Substitutions in a nanobody against a probable Fe(2+)-trafficking protein

The target was a probable Fe(2+)-trafficking protein from the Terrabacteria group.

Target sequence: MSRTVHCVKLGKDLPGLEEPPFPGALGERIYENVSAEAYELWKPHLTTIINHYGLNPADPETRRMLRQEMEAFFFGQENLEADNLSPDTVQQ

Starting nanobody, numbered sequentially along the chain: QVKLQESGGGLVQPGESLTLSCAVSVRDFIVGRLGWYRQAPGKQREMVASIIIGGNTKYLDSVKGRFTVSRDNTKNTVKLQMNSLKPEDTAIYYCNAELVRSGLFYQYWGQGTQVTVSS

Nothing here was measured: all structures and binding outcomes are computed predictions.

1. In the first round, the D28E/I30M variant performed better in the prediction than the starting sequence. The start could not be placed reliably on the target, whereas this variant could. In CDR1, E28 only grazed the target's A72, G76 and Q77, while M30 lay against its helical residues M65 and E69. Flexible methionine may have fitted there better than branched isoleucine, although this round could not separate the two substitutions. The variant became the parent sequence.

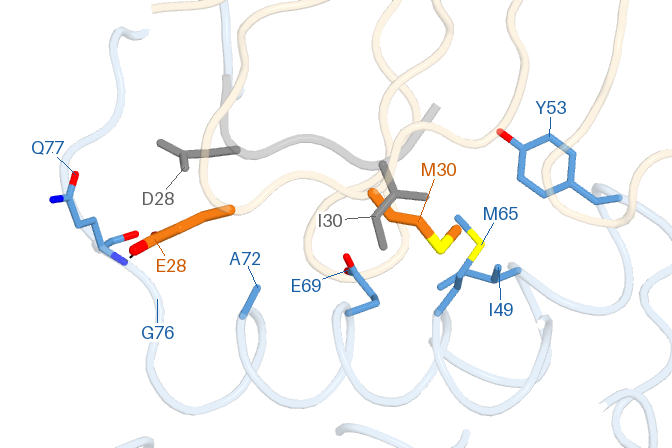
D28E and I30M with the target's M65, E69, A72, G76 and Q77, showing old side chains in gray, new ones in orange and target residues in blue. These views use one predicted model apiece and draw its polar contacts as dashes; the description keeps to bonds found in a majority of the models.

2. With R27Y, predicted binding stayed put. R27 in CDR1 had made no consistent contact, and tyrosine merely brushed the target's L80. The position seemed too peripheral for an aromatic ring to help, and R27 stayed.

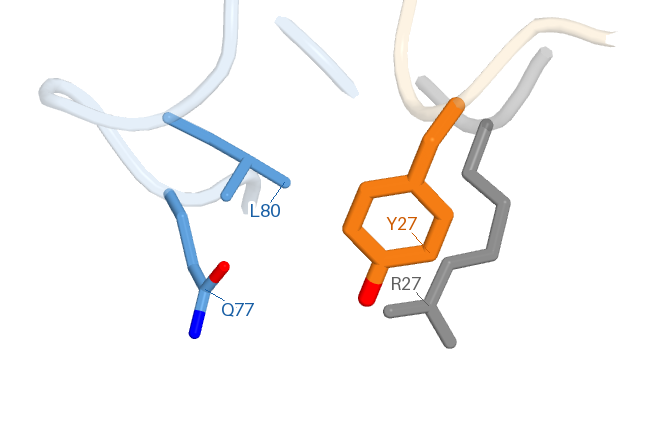
R27Y with the target's Q77 and L80.

3. Introduced together, R33G and F105L were a setback for predicted binding. R33 in CDR1 had rested on the target's Y53, and F105 in CDR3 had covered the helical patch of T48, I49, H52 and Y53. The variant had no dependable binding mode. Both substitutions removed bulk near Y53, so either could have weakened the packing, and neither was kept.

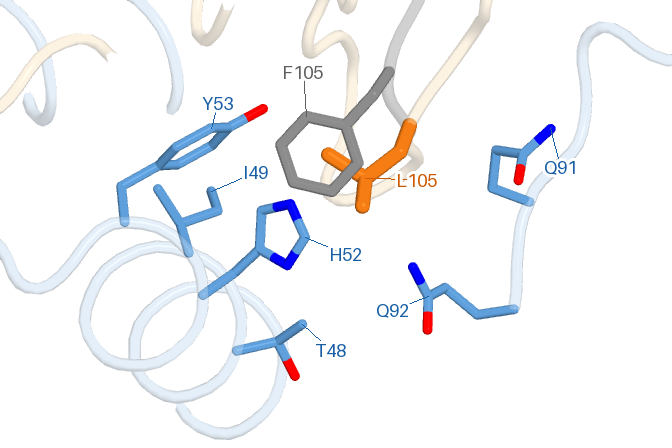
F105L with the target's T48, I49, H52 and Y53.

4. I52L and R101L, applied to the parent sequence, yielded a looser predicted binder, with an uncertain position on the target. I52 in CDR2 had touched the target's Y53. R101 in CDR3 had leaned on the target's L80 and hydrogen-bonded to its Q77 backbone. Leucine changes the branching at 52 and cannot make a side-chain hydrogen bond at 101, either of which might have mattered. The pair was dropped.

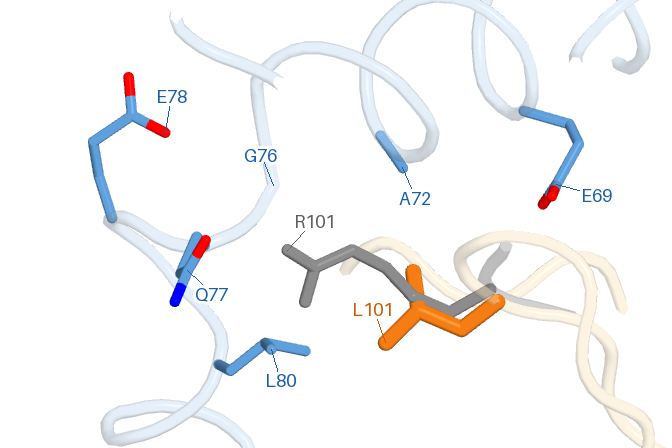
R101L with the target's G76, Q77 and L80.

5. M30N with E98L was worth a look because it impaired predicted binding. M30 had sat against the target's M65 and E69, while E98 in CDR3 both touched and hydrogen-bonded to its H52 and Y53. No trustworthy complex emerged. The pair traded a greasy side chain for a polar one and a hydrogen-bond acceptor for a hydrocarbon, plausibly mismatching both sites. The parent sequence stood.

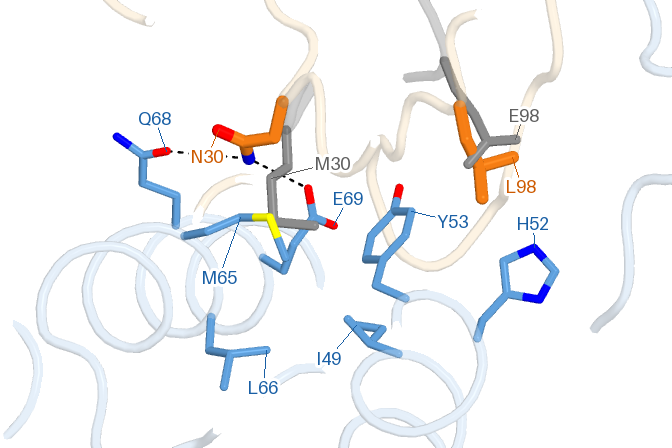
M30N and E98L with the target's H52, Y53, M65 and E69.

6. In the M30K variant, the nanobody's modelled hold on the target was weaker. Its placement became unreliable, and this time position 30 alone was responsible. Lysine is about as long as methionine and might in principle pair with the target's E69, so the result suggested that nonpolar contact around the target's M65 mattered more than an opposite charge. M30 was retained.

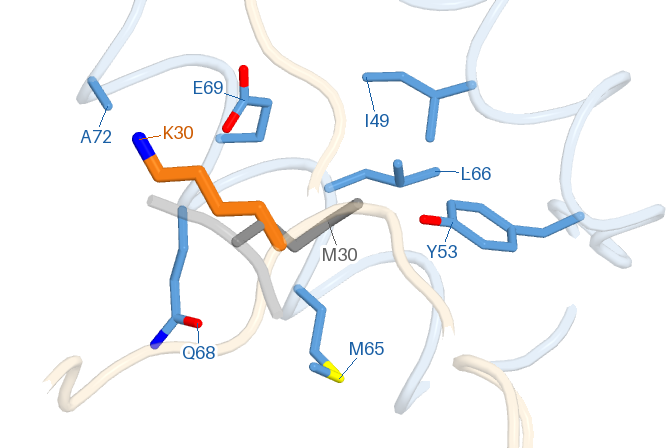
M30K, overlaid on the parent sequence's pose, with the target's I49, M65 and E69.

7. The R33S/V100F variant performed worse than the parent sequence in the prediction and could not be positioned with confidence. R33 had contacted the target's Y53, and V100 in CDR3 had nestled against its I49 and Y53. Serine may have been too short to reach, or phenylalanine too large for the valine's space. Both were discarded.

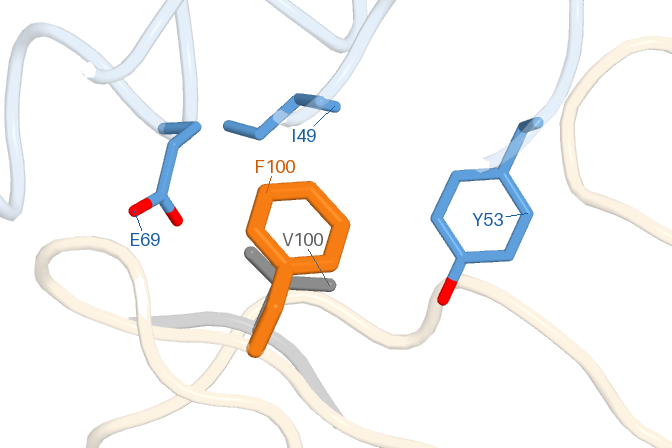
V100F, overlaid on the parent sequence's pose, with the target's I49, Y53 and E69.

8. With E98F and Y106E, predicted binding went down sharply, leaving no credible binding mode. Phenylalanine could not reproduce E98's hydrogen bonds to the target's H52 and Y53. Y106 in CDR3 had lain along the target's strand residues S86 and P87, and glutamate offers little to replace a ring against proline. The loss could not be divided between them, and neither went forward.

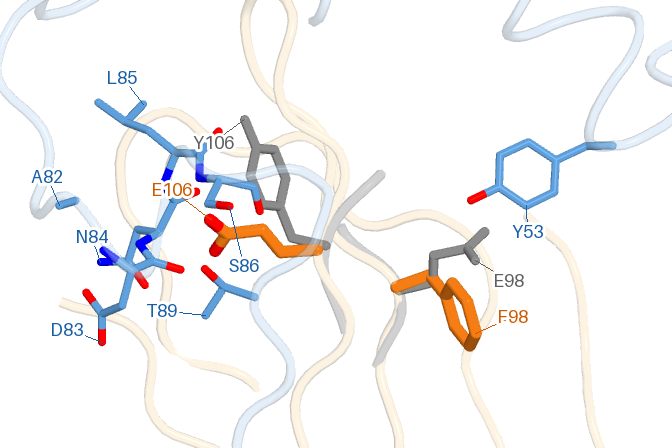
E98F and Y106E, overlaid on the parent sequence's pose, with the target's Y53, L85 and S86.

9. Introduced alone, G32W was a major setback for predicted binding. G32 in CDR1 had only skimmed the target's Y53, and with tryptophan the complex became uncertain. There was probably no room for so large a ring, or the loop needed a backbone shape that glycine allows. G32 stayed.

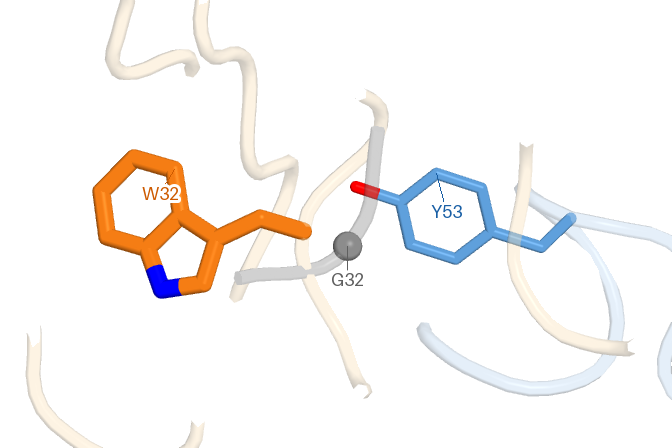
G32W, overlaid on the parent sequence's pose, with the target's Y53.

10. E28D yielded a predicted binder equivalent to the parent sequence. The shorter aspartate lost E28's faint contacts with the target's A72, G76 and Q77 at no apparent cost. Because this variant differed from the start only by I30M, it pointed to methionine as the source of the first round's gain. E28 remained in the parent sequence.

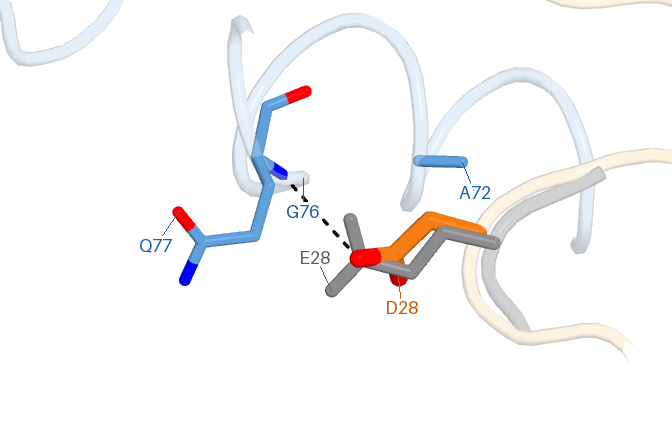
E28D with the target's A72, G76 and Q77.

11. M30D with E98Y was of interest because it greatly impaired predicted binding. The variant had no convincing placement. Aspartate put a negative charge where M30 had met the target's M65 and acidic E69. Tyrosine can hydrogen-bond, but it is much bulkier than E98 and lacks its charge, so it may have suited the target's H52 and Y53 poorly. Either could explain the drop, and both were rejected.

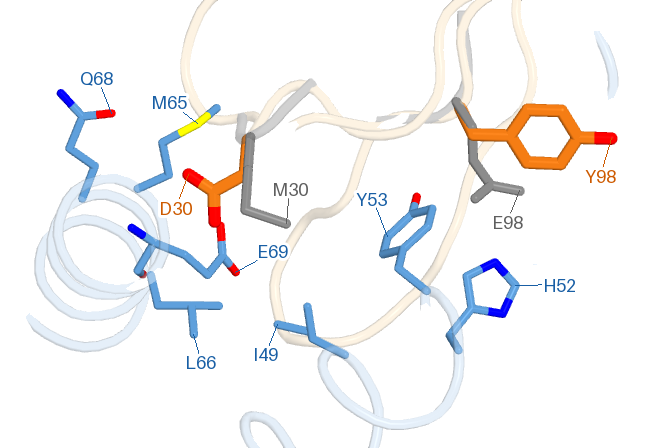
M30D and E98Y, overlaid on the parent sequence's pose, with the target's H52, Y53, M65 and E69.

12. In the M30H/R101N variant, the predicted hold on the target was weaker, and the binding geometry was unresolved. Histidine was another polar replacement for the methionine beside the target's M65. Asparagine may have been too short to match R101's reach to the target's L80 and Q77 backbone. Their effects could not be separated, and the parent sequence was unchanged.

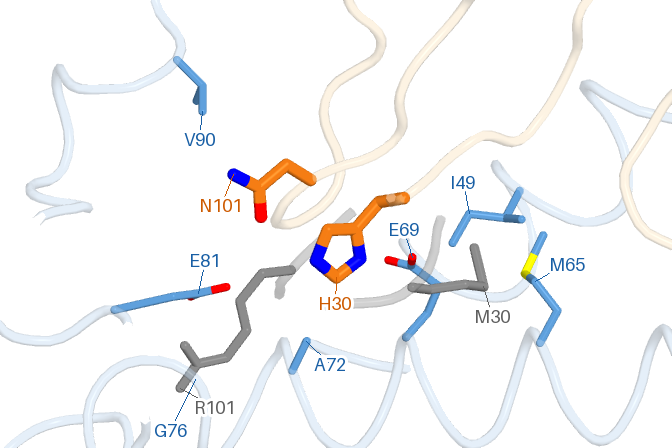
M30H and R101N with the target's M65, E69, A72 and G76.

13. The S102A variant performed far better in the prediction than the parent sequence. This CDR3 position kept its backbone hydrogen bond to the target's E69, and alanine added contact with the target's A72, suggesting that a small nonpolar group suited the spot better than a hydroxyl. The whole nanobody also shifted. M30 reached the target's L55, R101 met its A72, and the nanobody's G54 formed a backbone-to-backbone hydrogen bond with the target's Y53. In exchange, E98 no longer rested against the target's H52, F105 left its T48, and G103 lost a backbone hydrogen bond to its H45. The gain may therefore have reflected this reseating as much as the local contact. The variant became the parent sequence.

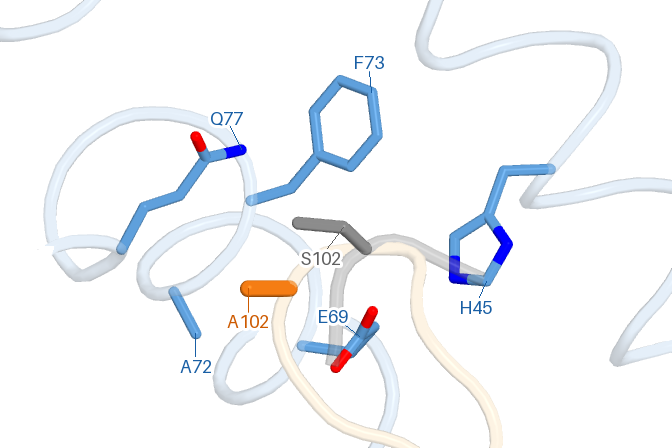
S102A with the target's E69, A72 and F73.

14. With E28P and G103N, predicted binding fell steeply, and no reliable complex was obtained. In the shifted arrangement, E28 had just grazed the target's Q68, while the G103 backbone hydrogen-bonded to its E69. Proline restricts the backbone, and replacing glycine adds bulk and limits flexibility, so either CDR1 or CDR3 could have been distorted. Neither substitution was kept.

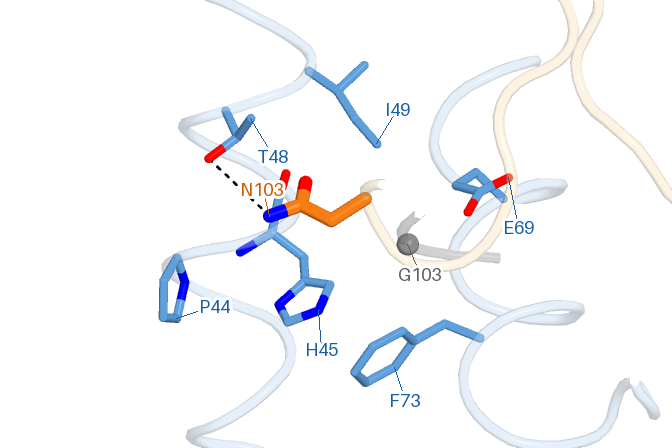
G103N with the target's H45, I49 and E69.

15. Introduced together, R101Y and Y108L were an improvement for predicted binding. Y101 kept arginine's contacts with the target's A72 and L80, and its hydrogen bond went to the Q77 backbone, where R101 had most recently used that of G76. Tyrosine's long, partly nonpolar side chain with a polar tip seemed to suit this site. At 108 in CDR3, tyrosine had touched the target's P87, whereas leucine lay against its N84 and L85. V100 also gained contact with the target's E69, and Q107 paired backbone to backbone with its S86. Neither substitution could be credited alone, and both entered the parent sequence.

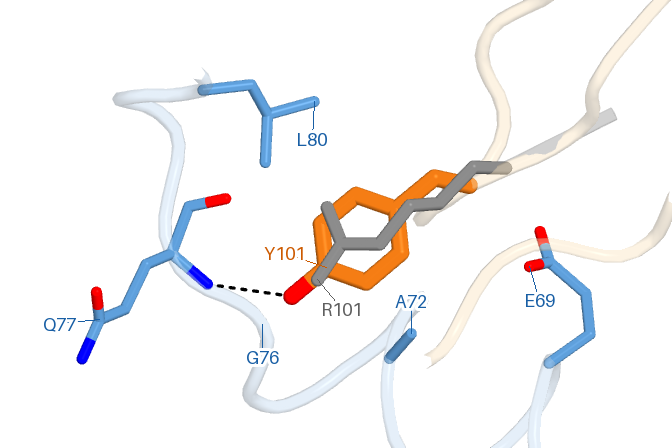
R101Y with the target's A72, G76, Q77 and L80.

16. L104F yielded a predicted binder on par with the parent sequence. L104 in CDR3 had no persistent contact, and phenylalanine made only a glancing one with the target's H45. The extra bulk apparently found little to engage, so L104 stayed.

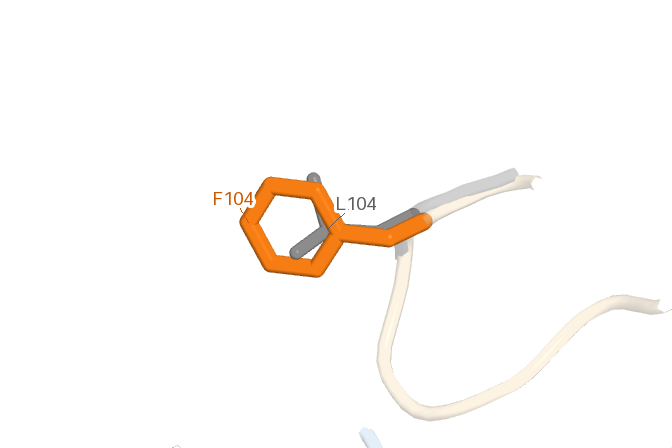
L104F, with no target residue close enough to be drawn.

The best design came from round 15 and carried D28E, I30M, R101Y, S102A and Y108L. It was predicted to bind far better than the start, although confidence in its interface was only moderate.

Final sequence: QVKLQESGGGLVQPGESLTLSCAVSVREFMVGRLGWYRQAPGKQREMVASIIIGGNTKYLDSVKGRFTVSRDNTKNTVKLQMNSLKPEDTAIYYCNAELVYAGLFYQLWGQGTQVTVSS

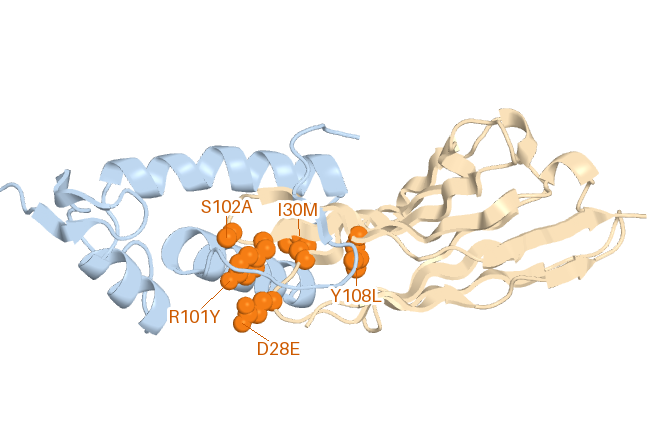
The final complex, with the target in pale blue, the nanobody in pale orange and side chains that differ from the start as orange spheres.

The predictions favored nonpolar coverage of the target's I49, Y53, L55 and M65, shared among the nanobody's M30, I52, I53, V100 and F105. They also favored keeping R33 and E98, which hydrogen-bonded to the target's H52, with E98 bonding to Y53 as well, although neither was varied alone.

Near the target's E69 and A72, the preferred arrangement was a small alanine at 102 followed by G103, both hydrogen-bonding through the backbone. Position 101 seemed to need a long side chain, such as tyrosine or arginine, able to touch the target's L80 and donate a hydrogen bond to the nearby backbone. F29 and residues 105 to 108 engaged the target's stretch from L80 to D88 through aromatic and aliphatic contacts and backbone pairing.

The clearest things to avoid were lysine at 30 and tryptophan at 32. Other polar residues at 30, and hydrophobic or aromatic ones at 98, also fared poorly, but only in paired substitutions. Adding aromatic rings at the peripheral positions 27 and 104 brought no predicted benefit.